Client: The target is a DUF2283 domain-containing protein from Thermococcus, with this sequence: MENNVKIIDYDPLGDSLFVRIPEGEYESSVQLDDIILDMGRINSKPGVIGLEILDASKKFKISPYLLSRGVQELHAEIKIGKKEIVVSVFIRVLQRGKRKEDRMEFLASNQGLPPLNAMI

The starting nanobody, numbered sequentially along its chain, is: QVQLQESGGGLVQAGGSLKLSCTASGLTFSSYSMGWFRQIARKKREFVASISSDGGSTNYLDSVKGRFIISRDDAKNTLYLQMNSLKPEDTAVYYCAAAPRDLGSGNFHRYIYWGQGTQVTVSS

In silico complex, binder last:
């Protein structure tokens, strides 16, 4: 599996965390509650090329200031099954020199996406 | 195939005005948030302005607020940037960009389609 560069960004005005694979070719977006998946292709293969987490400071209970400056790692496992989609998100921030980690799962019904497992 | 094409750039004296246009094809224009970015040679692209898909929300770089006005005409698939009270530091290549949803930030990685740019040069 190819190792793709990703971009992580936090928008304090919109309170959203964003991940993008810049080489990905965009096809469509699907909103799953407070998660938006950007579907597309990476090297001509179907994949998830972007992820946005809405209301991120409230979801993780991490201040917008810390999200703007202290995100060390953000990634997600996306499992698109026949009937359901599971998005498992991991975040690590530094707070006063200490690492703080959190994990969250988001569940939704699959309303027509082809099955796919992806990491972003 | 999605294409964005900028026009309206040129040379103008300080204090003058220009209006940039960006025509879009190959996409449902009304579904996209649009933005303008600019780039001085060998520097990173800088956010200038954005407008939401429904036109109801705009954002501006602080240094252009009150001088630049972003607008859109969905019937013509066209994005505009009215640039007033131009200063030499506004000299740059200006890029039109499209994102698949409304954005609060000027992070260029959220924009998925880009034009080729139009040069704006402001002389003193």
């Amino acid at each position: 599996m190819e190792n793709n560069v990703k971009i992580i960004d936090y928008d304090p005005l919109g309170d959203s965390l964003f991940v993008r694979i810049p080489e990905g070719e965009y096809e469509s977006s699907v909103q799953l509650d407070d998660i938006i998946l950007d579907m597309g292709r990476i090297n001509s293969k179907p994949g998830v090329i972007g992820l946005e987490i809405l209301d991120a400071s409230k979801k993780f209970k991490i201040s917008p200031y810390l999200l703007s400056r202290g995100v060390q790692e953000l990634h997600a496992e996306i499992k698109i099954g026949k009937k359901e989609i599971v998005v498992s998100v991991f975040i690590r921030v530094l707070q006063r020199g200490k690492r703080k980690e959190d994990r969250m799962e988001f569940l939704a019904s699959n309303q027509g996406l082809p099955p796919l497992n992806a990491m972003i | 195939q999605v294409q964005l094409q900028e026009s309206g750039g040129g040379l103008v004296q300080a204090g003058g005005s220009l209006k940039l246009s960006c025509t879009a094809s190959g996409l449902t224009f009304s579904s996209y948030s649009m933005g303008w970015f600019r780039q001085i040679a060998r520097k990173k692209r800088e956010f200038v302005a954005s407008i939401s898909s429904d036109g109801g929300s705009t954002n501006y770089l602080d240094s252009v607020k009150g001088r630049f006005i972003i607008s859109r005409d969905d019937a013509k698939n066209t994005l505009y940037l009215q640039m007033n009270s131009l200063k030499p530091e506004d000299t740059a290549v200006y890029y039109c960009a499209a994102a698949p949803r409304d954005l609060g930030s000027g992070n260029f990685h959220r924009y998925i389609y880009w034009g080729q740019g139009t040069q704006v040069t402001v002389s003193s």

Consultant: All structures and effects here come from computation, not experiment.

Client: The first mutant is P100L, in the binder's CDR3, where the proline packs against target Y26. What happens?

Consultant: It is predicted to be tolerated. Leucine also rests on Y26, though binder I112 loses its contact with that ring. Either nonpolar side chain seems adequate in this setting. The starting design remains the baseline.

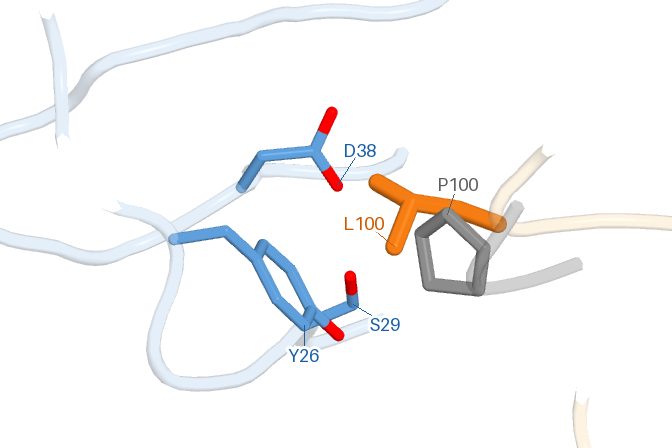
P100L near target Y26, S29 and D38, with the old side chain gray, the new one orange and target residues blue. In every panel, a dashed line is a polar contact in that particular model; the text goes by what most predictions agree on, which may be fewer bonds.

Client: What about N107H? This CDR3 asparagine hydrogen-bonds to target D9.

Consultant: Predicted binding is improved, and this becomes the baseline. Histidine hydrogen-bonds to both D9 and D11 and packs against them, while binder R110 gains a hydrogen bond to the D9 backbone. The larger polar ring probably spans the two aspartates better than asparagine can.

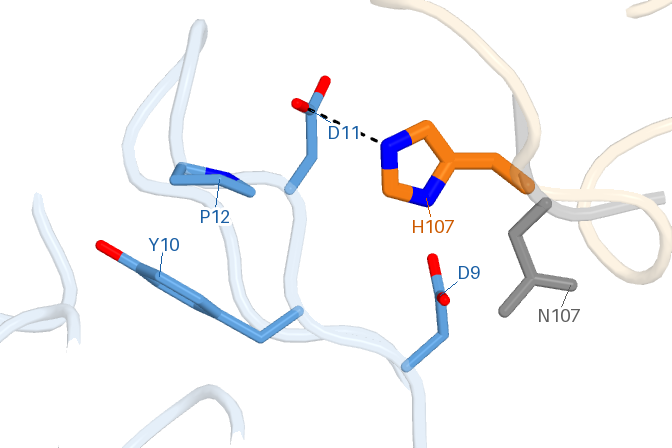
N107H with target D9, Y10, D11 and P12.

Client: Binder L103, also in CDR3, only grazes target D11. How does L103I fare?

Consultant: Predicted binding is essentially unchanged. Isoleucine makes no lasting contact with the target, but there was probably little to lose. The baseline keeps leucine.

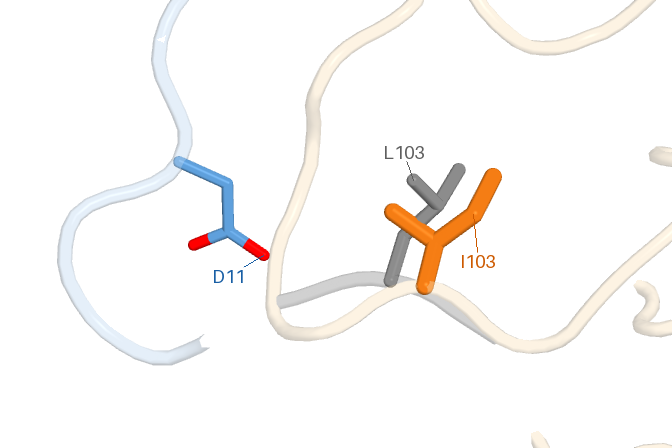
L103I beside target D11.

Client: In CDR3, R101 forms salt bridges with target D38 and E52, hydrogen-bonds to S29 and packs on I36. What does R101F do?

Consultant: It is predicted to be severely damaging, and no reliable bound arrangement emerges. Phenylalanine has neither a charge nor a side-chain hydrogen-bond donor, so it presumably leaves the two carboxylates without a partner.

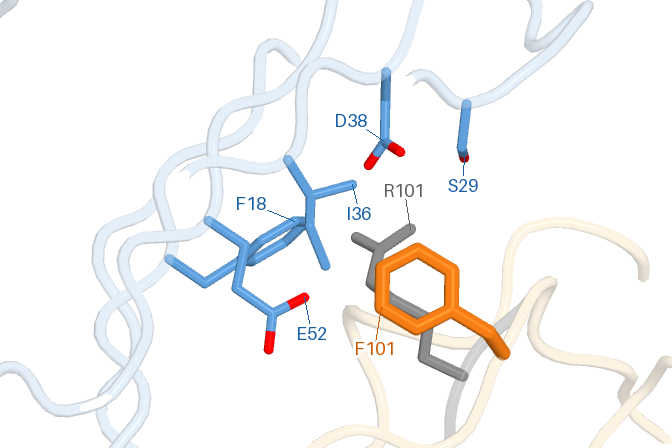
R101F laid onto the earlier pose, with target F18, S29, I36, D38 and E52.

Client: And R101K, at that same site between target D38 and E52?

Consultant: Predicted binding is reduced. Lysine holds no steady contact, and the binder shifts. Binder H107 picks up target Y10, S16 and F18, but R110 loses its bonds to D9, and the G104 backbone loses its hydrogen bond to D11. Charge alone seems insufficient: arginine's broad guanidinium group can engage several partners more readily than lysine's single amino group.

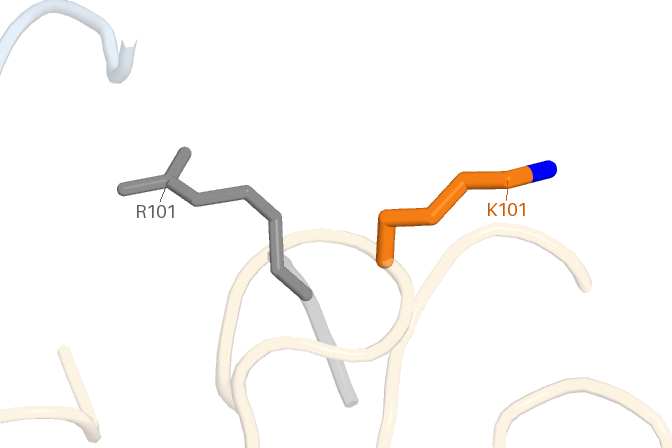
R101K, with the old binder laid onto the new pose and no target residue close enough to draw.

Client: What of Y113L? This CDR3 tyrosine just brushes target Y26.

Consultant: The mutation is predicted to be damaging, so tyrosine stays. Leucine has no stable target contact. The binder's H109 backbone gains a hydrogen bond to target R20, but G104 lets go of D11 and H107 stops packing on D9. These losses lie away from the mutation, so the tyrosine may help support the loop's shape.

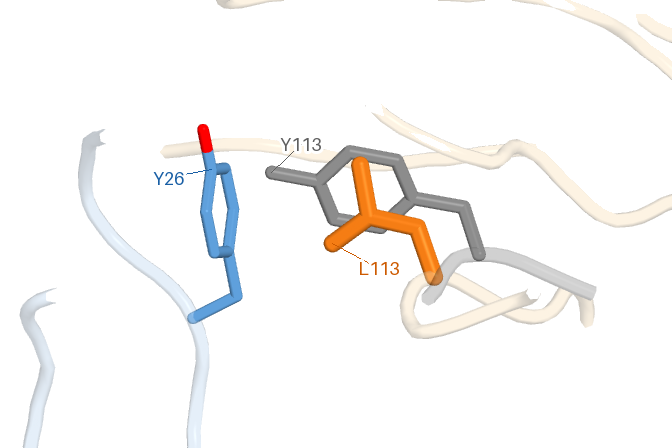
Y113L beside target Y26.

Client: Suppose P100A and H107N come together. The proline packs on target Y26, and the histidine bonds to and packs against D9 and D11.

Consultant: Predicted binding is sharply reduced, with no trustworthy pose, and neither is kept. The reversal gives up the histidine's wider reach, while alanine may cover Y26 poorly or loosen the loop. The starting design holds a pose with N107, which casts suspicion on alanine, but P100A is not tested alone.

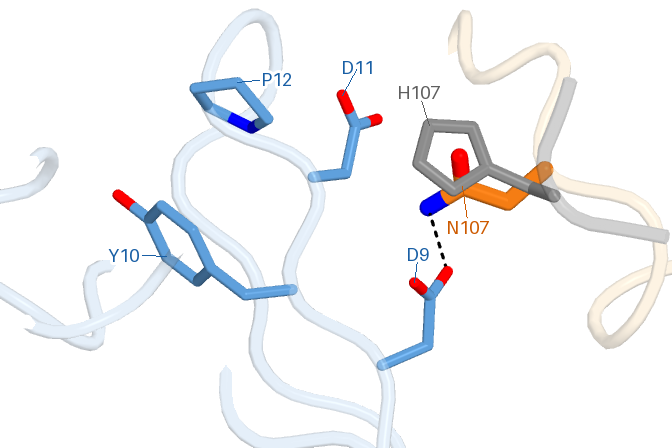
The H107N mutation of this pair, with target D9, Y10, D11 and P12.

Client: F108 sits in CDR3 without any steady target contact. What comes of F108E?

Consultant: It is predicted to be advantageous and joins H107 in the baseline. Glutamate makes no steady contact either, so the contacts do not explain the gain.

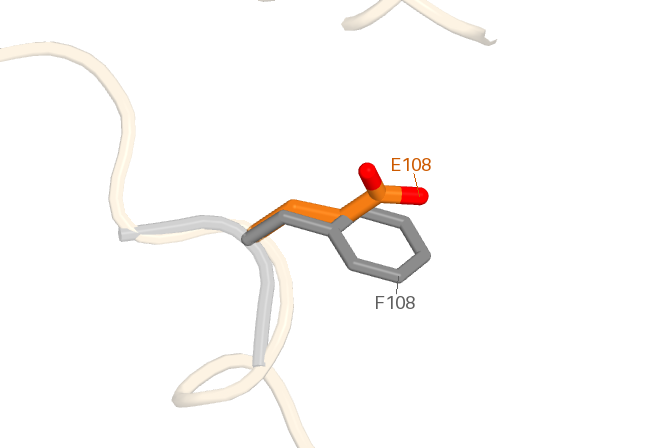
F108E, with no target residue close enough to draw.

Client: How does P100L behave on this baseline, where the proline still lies against target Y26?

Consultant: Here it is predicted to be strongly damaging, and proline stays. Leucine touches Y26 and D38, binder H109 packs on target D9, and binder I112 on R20. However, G104 loses its backbone hydrogen bond to D11. The loop may settle differently in this background, and the added packing does not seem to compensate.

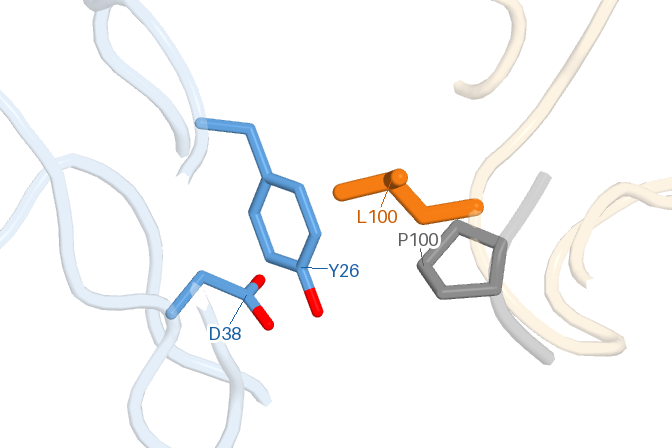
P100L with target Y26 and D38.

Client: What about R101Y? The arginine pairs with target D38 and E52, bonds to S29, and packs on I36 and E52.

Consultant: Predicted binding is greatly reduced, and the complex has no dependable pose. Tyrosine offers a hydroxyl, but a bulky neutral ring is probably a poor substitute for two salt bridges.

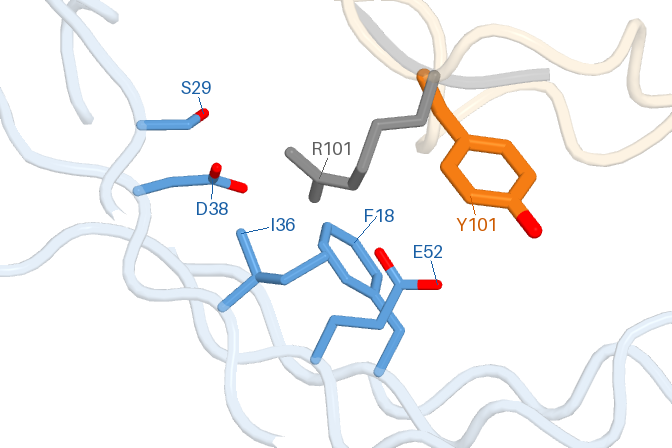
R101Y laid onto the earlier pose, with target F18, S29, I36, D38 and E52.

Client: Over in CDR1, binder S33 has no persistent contact with the target. What does S33A give?

Consultant: Predicted binding is improved, so the baseline now carries A33, H107 and E108. Alanine has no persistent contact either. An effect within the nanobody is possible, but the interface offers no explanation.

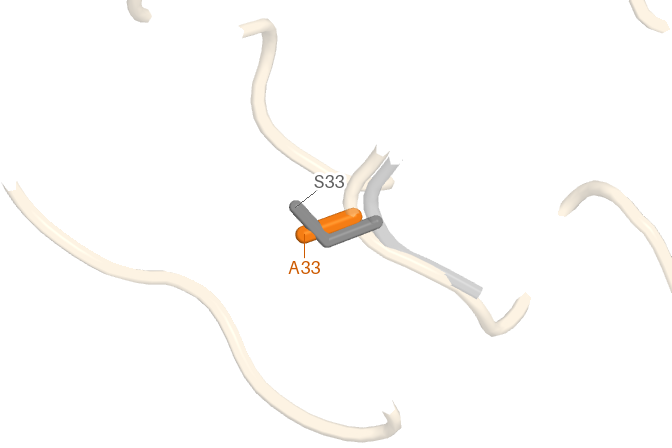
S33A, with no target residue within drawing range.

Client: With A33 in place, what does P100L do to the proline's site against target Y26?

Consultant: It is predicted to be damaging, and the baseline stands. Leucine reaches target F18, Y26 and D38, and binder L103, H109 and I112 gain packing on F18, D9 and R20, respectively. Yet binder G104 and H107 both lose hydrogen bonds to D11, and R101 stops packing on E52. The extra packing apparently costs the loop its hold on D11.

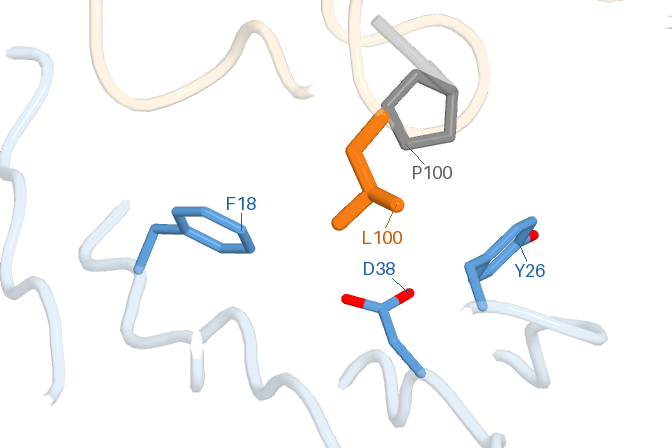
P100L, with the old binder laid onto the new pose, near target F18, Y26 and D38.

Client: In CDR3, R110 forms salt bridges with target D9 and E52 and packs on F18. It also hydrogen-bonds to the S16 side chain and the backbones of D9 and S16. How does R110K compare?

Consultant: Predicted binding is heavily reduced, so arginine stays. Lysine keeps a hydrogen bond to S16 and the E52 salt bridge but loses the rest. The pose shifts, binder G104 and H107 lose their bonds to D11, and R101 loses its packing on E52. Arginine's flat group with several donors is probably needed to serve so many partners at once.

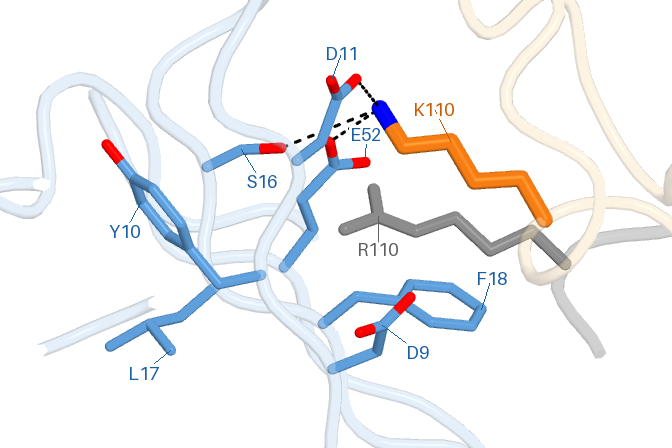
R110K with target D9, Y10, D11, S16, L17, F18 and E52.

Client: What if R101K is paired with G104S? The arginine engages target S29, I36, D38 and E52, and the CDR3 glycine's backbone bonds to D11.

Consultant: The pair is predicted to be very damaging. Neither new residue holds a contact, and the binder moves. Its R110 gains a salt bridge to target D38 but loses its bonds to D9, and H107 loses its bond to D11. R101K alone is unfavorable on an earlier baseline, so serine's share is uncertain.

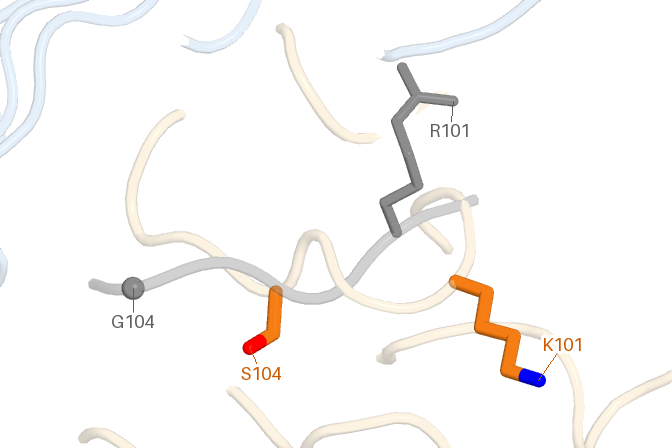
R101K and G104S, with the old binder laid onto the new pose and no target residue close enough to draw.

Client: And R101H, replacing the arginine that bridges target D38 and E52?

Consultant: Again, predicted binding is much reduced. Histidine packs on I36 and hydrogen-bonds to D38, but both salt bridges and the S29 bond disappear. Binder S105 gains a bond to target D11, while G104 and H107 lose theirs and R110 releases the D9 backbone. Histidine is likely too short and too weakly charged for this site. The baseline keeps R101.

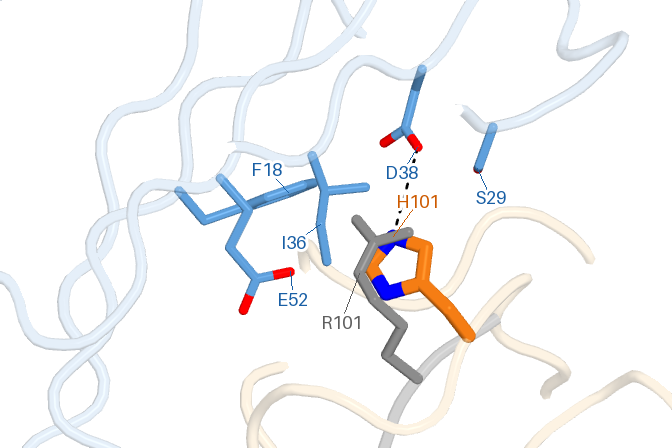
R101H with target F18, S29, I36, D38 and E52.

Client: What does G104A do, given that the glycine's backbone hydrogen-bonds to target D11?

Consultant: It is predicted to be highly damaging, with no credible bound pose, so glycine is retained. The loop may need backbone angles that favor glycine, or there may be no room for even a methyl group. Either would also fit the poor result of the mutant containing G104S.

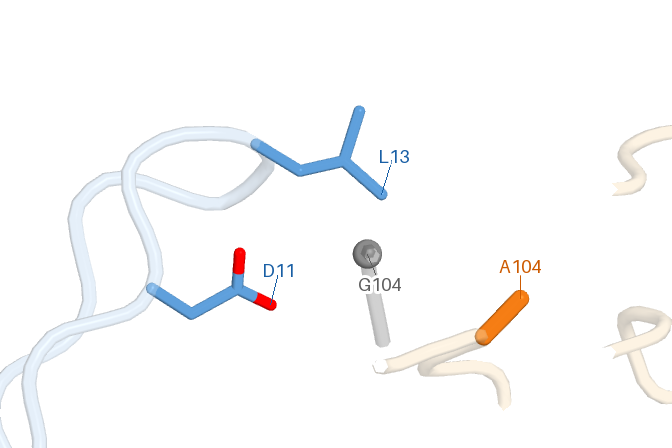
G104A laid onto the earlier pose, with target D11 and L13.

Client: How about P100L with H109F? In CDR3, the proline packs on target Y26 and the histidine on target I7.

Consultant: Together they are predicted to be advantageous, and both enter the baseline. L100 packs on Y26 and D38. F109 keeps the I7 contact, and its backbone hydrogen-bonds to target R20. Binder Y111 adds another backbone bond to R20, I112 packs on R20, and R110 packs on D9. This time the bonds to D11 survive.

P100L alone is unfavorable on the same baseline, so H109F makes the difference, perhaps because a nonpolar ring suits I7 and seats the loop better. H109F is not tested alone, so whether leucine helps remains open.

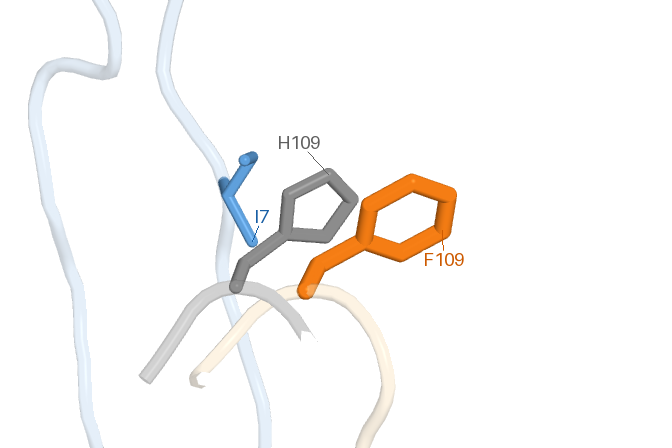
The H109F mutation of this pair, beside target I7.

Client: Which design is best overall?

Consultant: The one carrying S33A, P100L, N107H, F108E and H109F. Its predicted binding is greatly improved over the start, and its interface is modelled with confidence. Its sequence is: QVQLQESGGGLVQAGGSLKLSCTASGLTFSSYAMGWFRQIARKKREFVASISSDGGSTNYLDSVKGRFIISRDDAKNTLYLQMNSLKPEDTAVYYCAAALRDLGSGHEFRYIYWGQGTQVTVSS

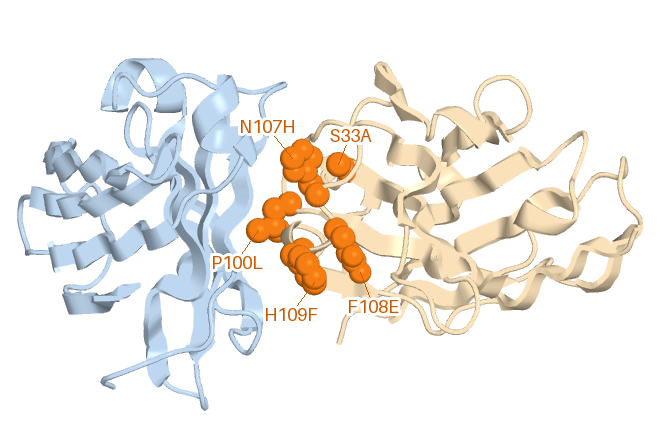
The final complex, with the target pale blue, the binder pale orange and the side chains that differ from the start as orange spheres.

Client: What does this target want from a binder?

Consultant: The predictions favor a CDR3 that meets the acidic residues on the target's strands with two arginines: R101 for D38 and E52, and R110 for D9, S16 and E52. They also favor histidine at binder position 107, spanning D9 and D11, and glycine at 104, bonding to D11 through its backbone.

Around that polar core, they favor nonpolar packing, with binder F109 on target I7, and L100 and I112 on Y26, plus backbone bonds from F109 and Y111 to R20. Binder A33, E108 and Y113 are preferred despite little or no direct contact, while 103 accepts leucine or isoleucine.

The predictions argue against lysine for either arginine, rings at 101 and a side chain at 104. Leucine at 100 depends on its surroundings and comes out ahead only alongside F109. Above all, avoid trading the hydrogen bonds and salt bridges of the acidic patch for extra packing.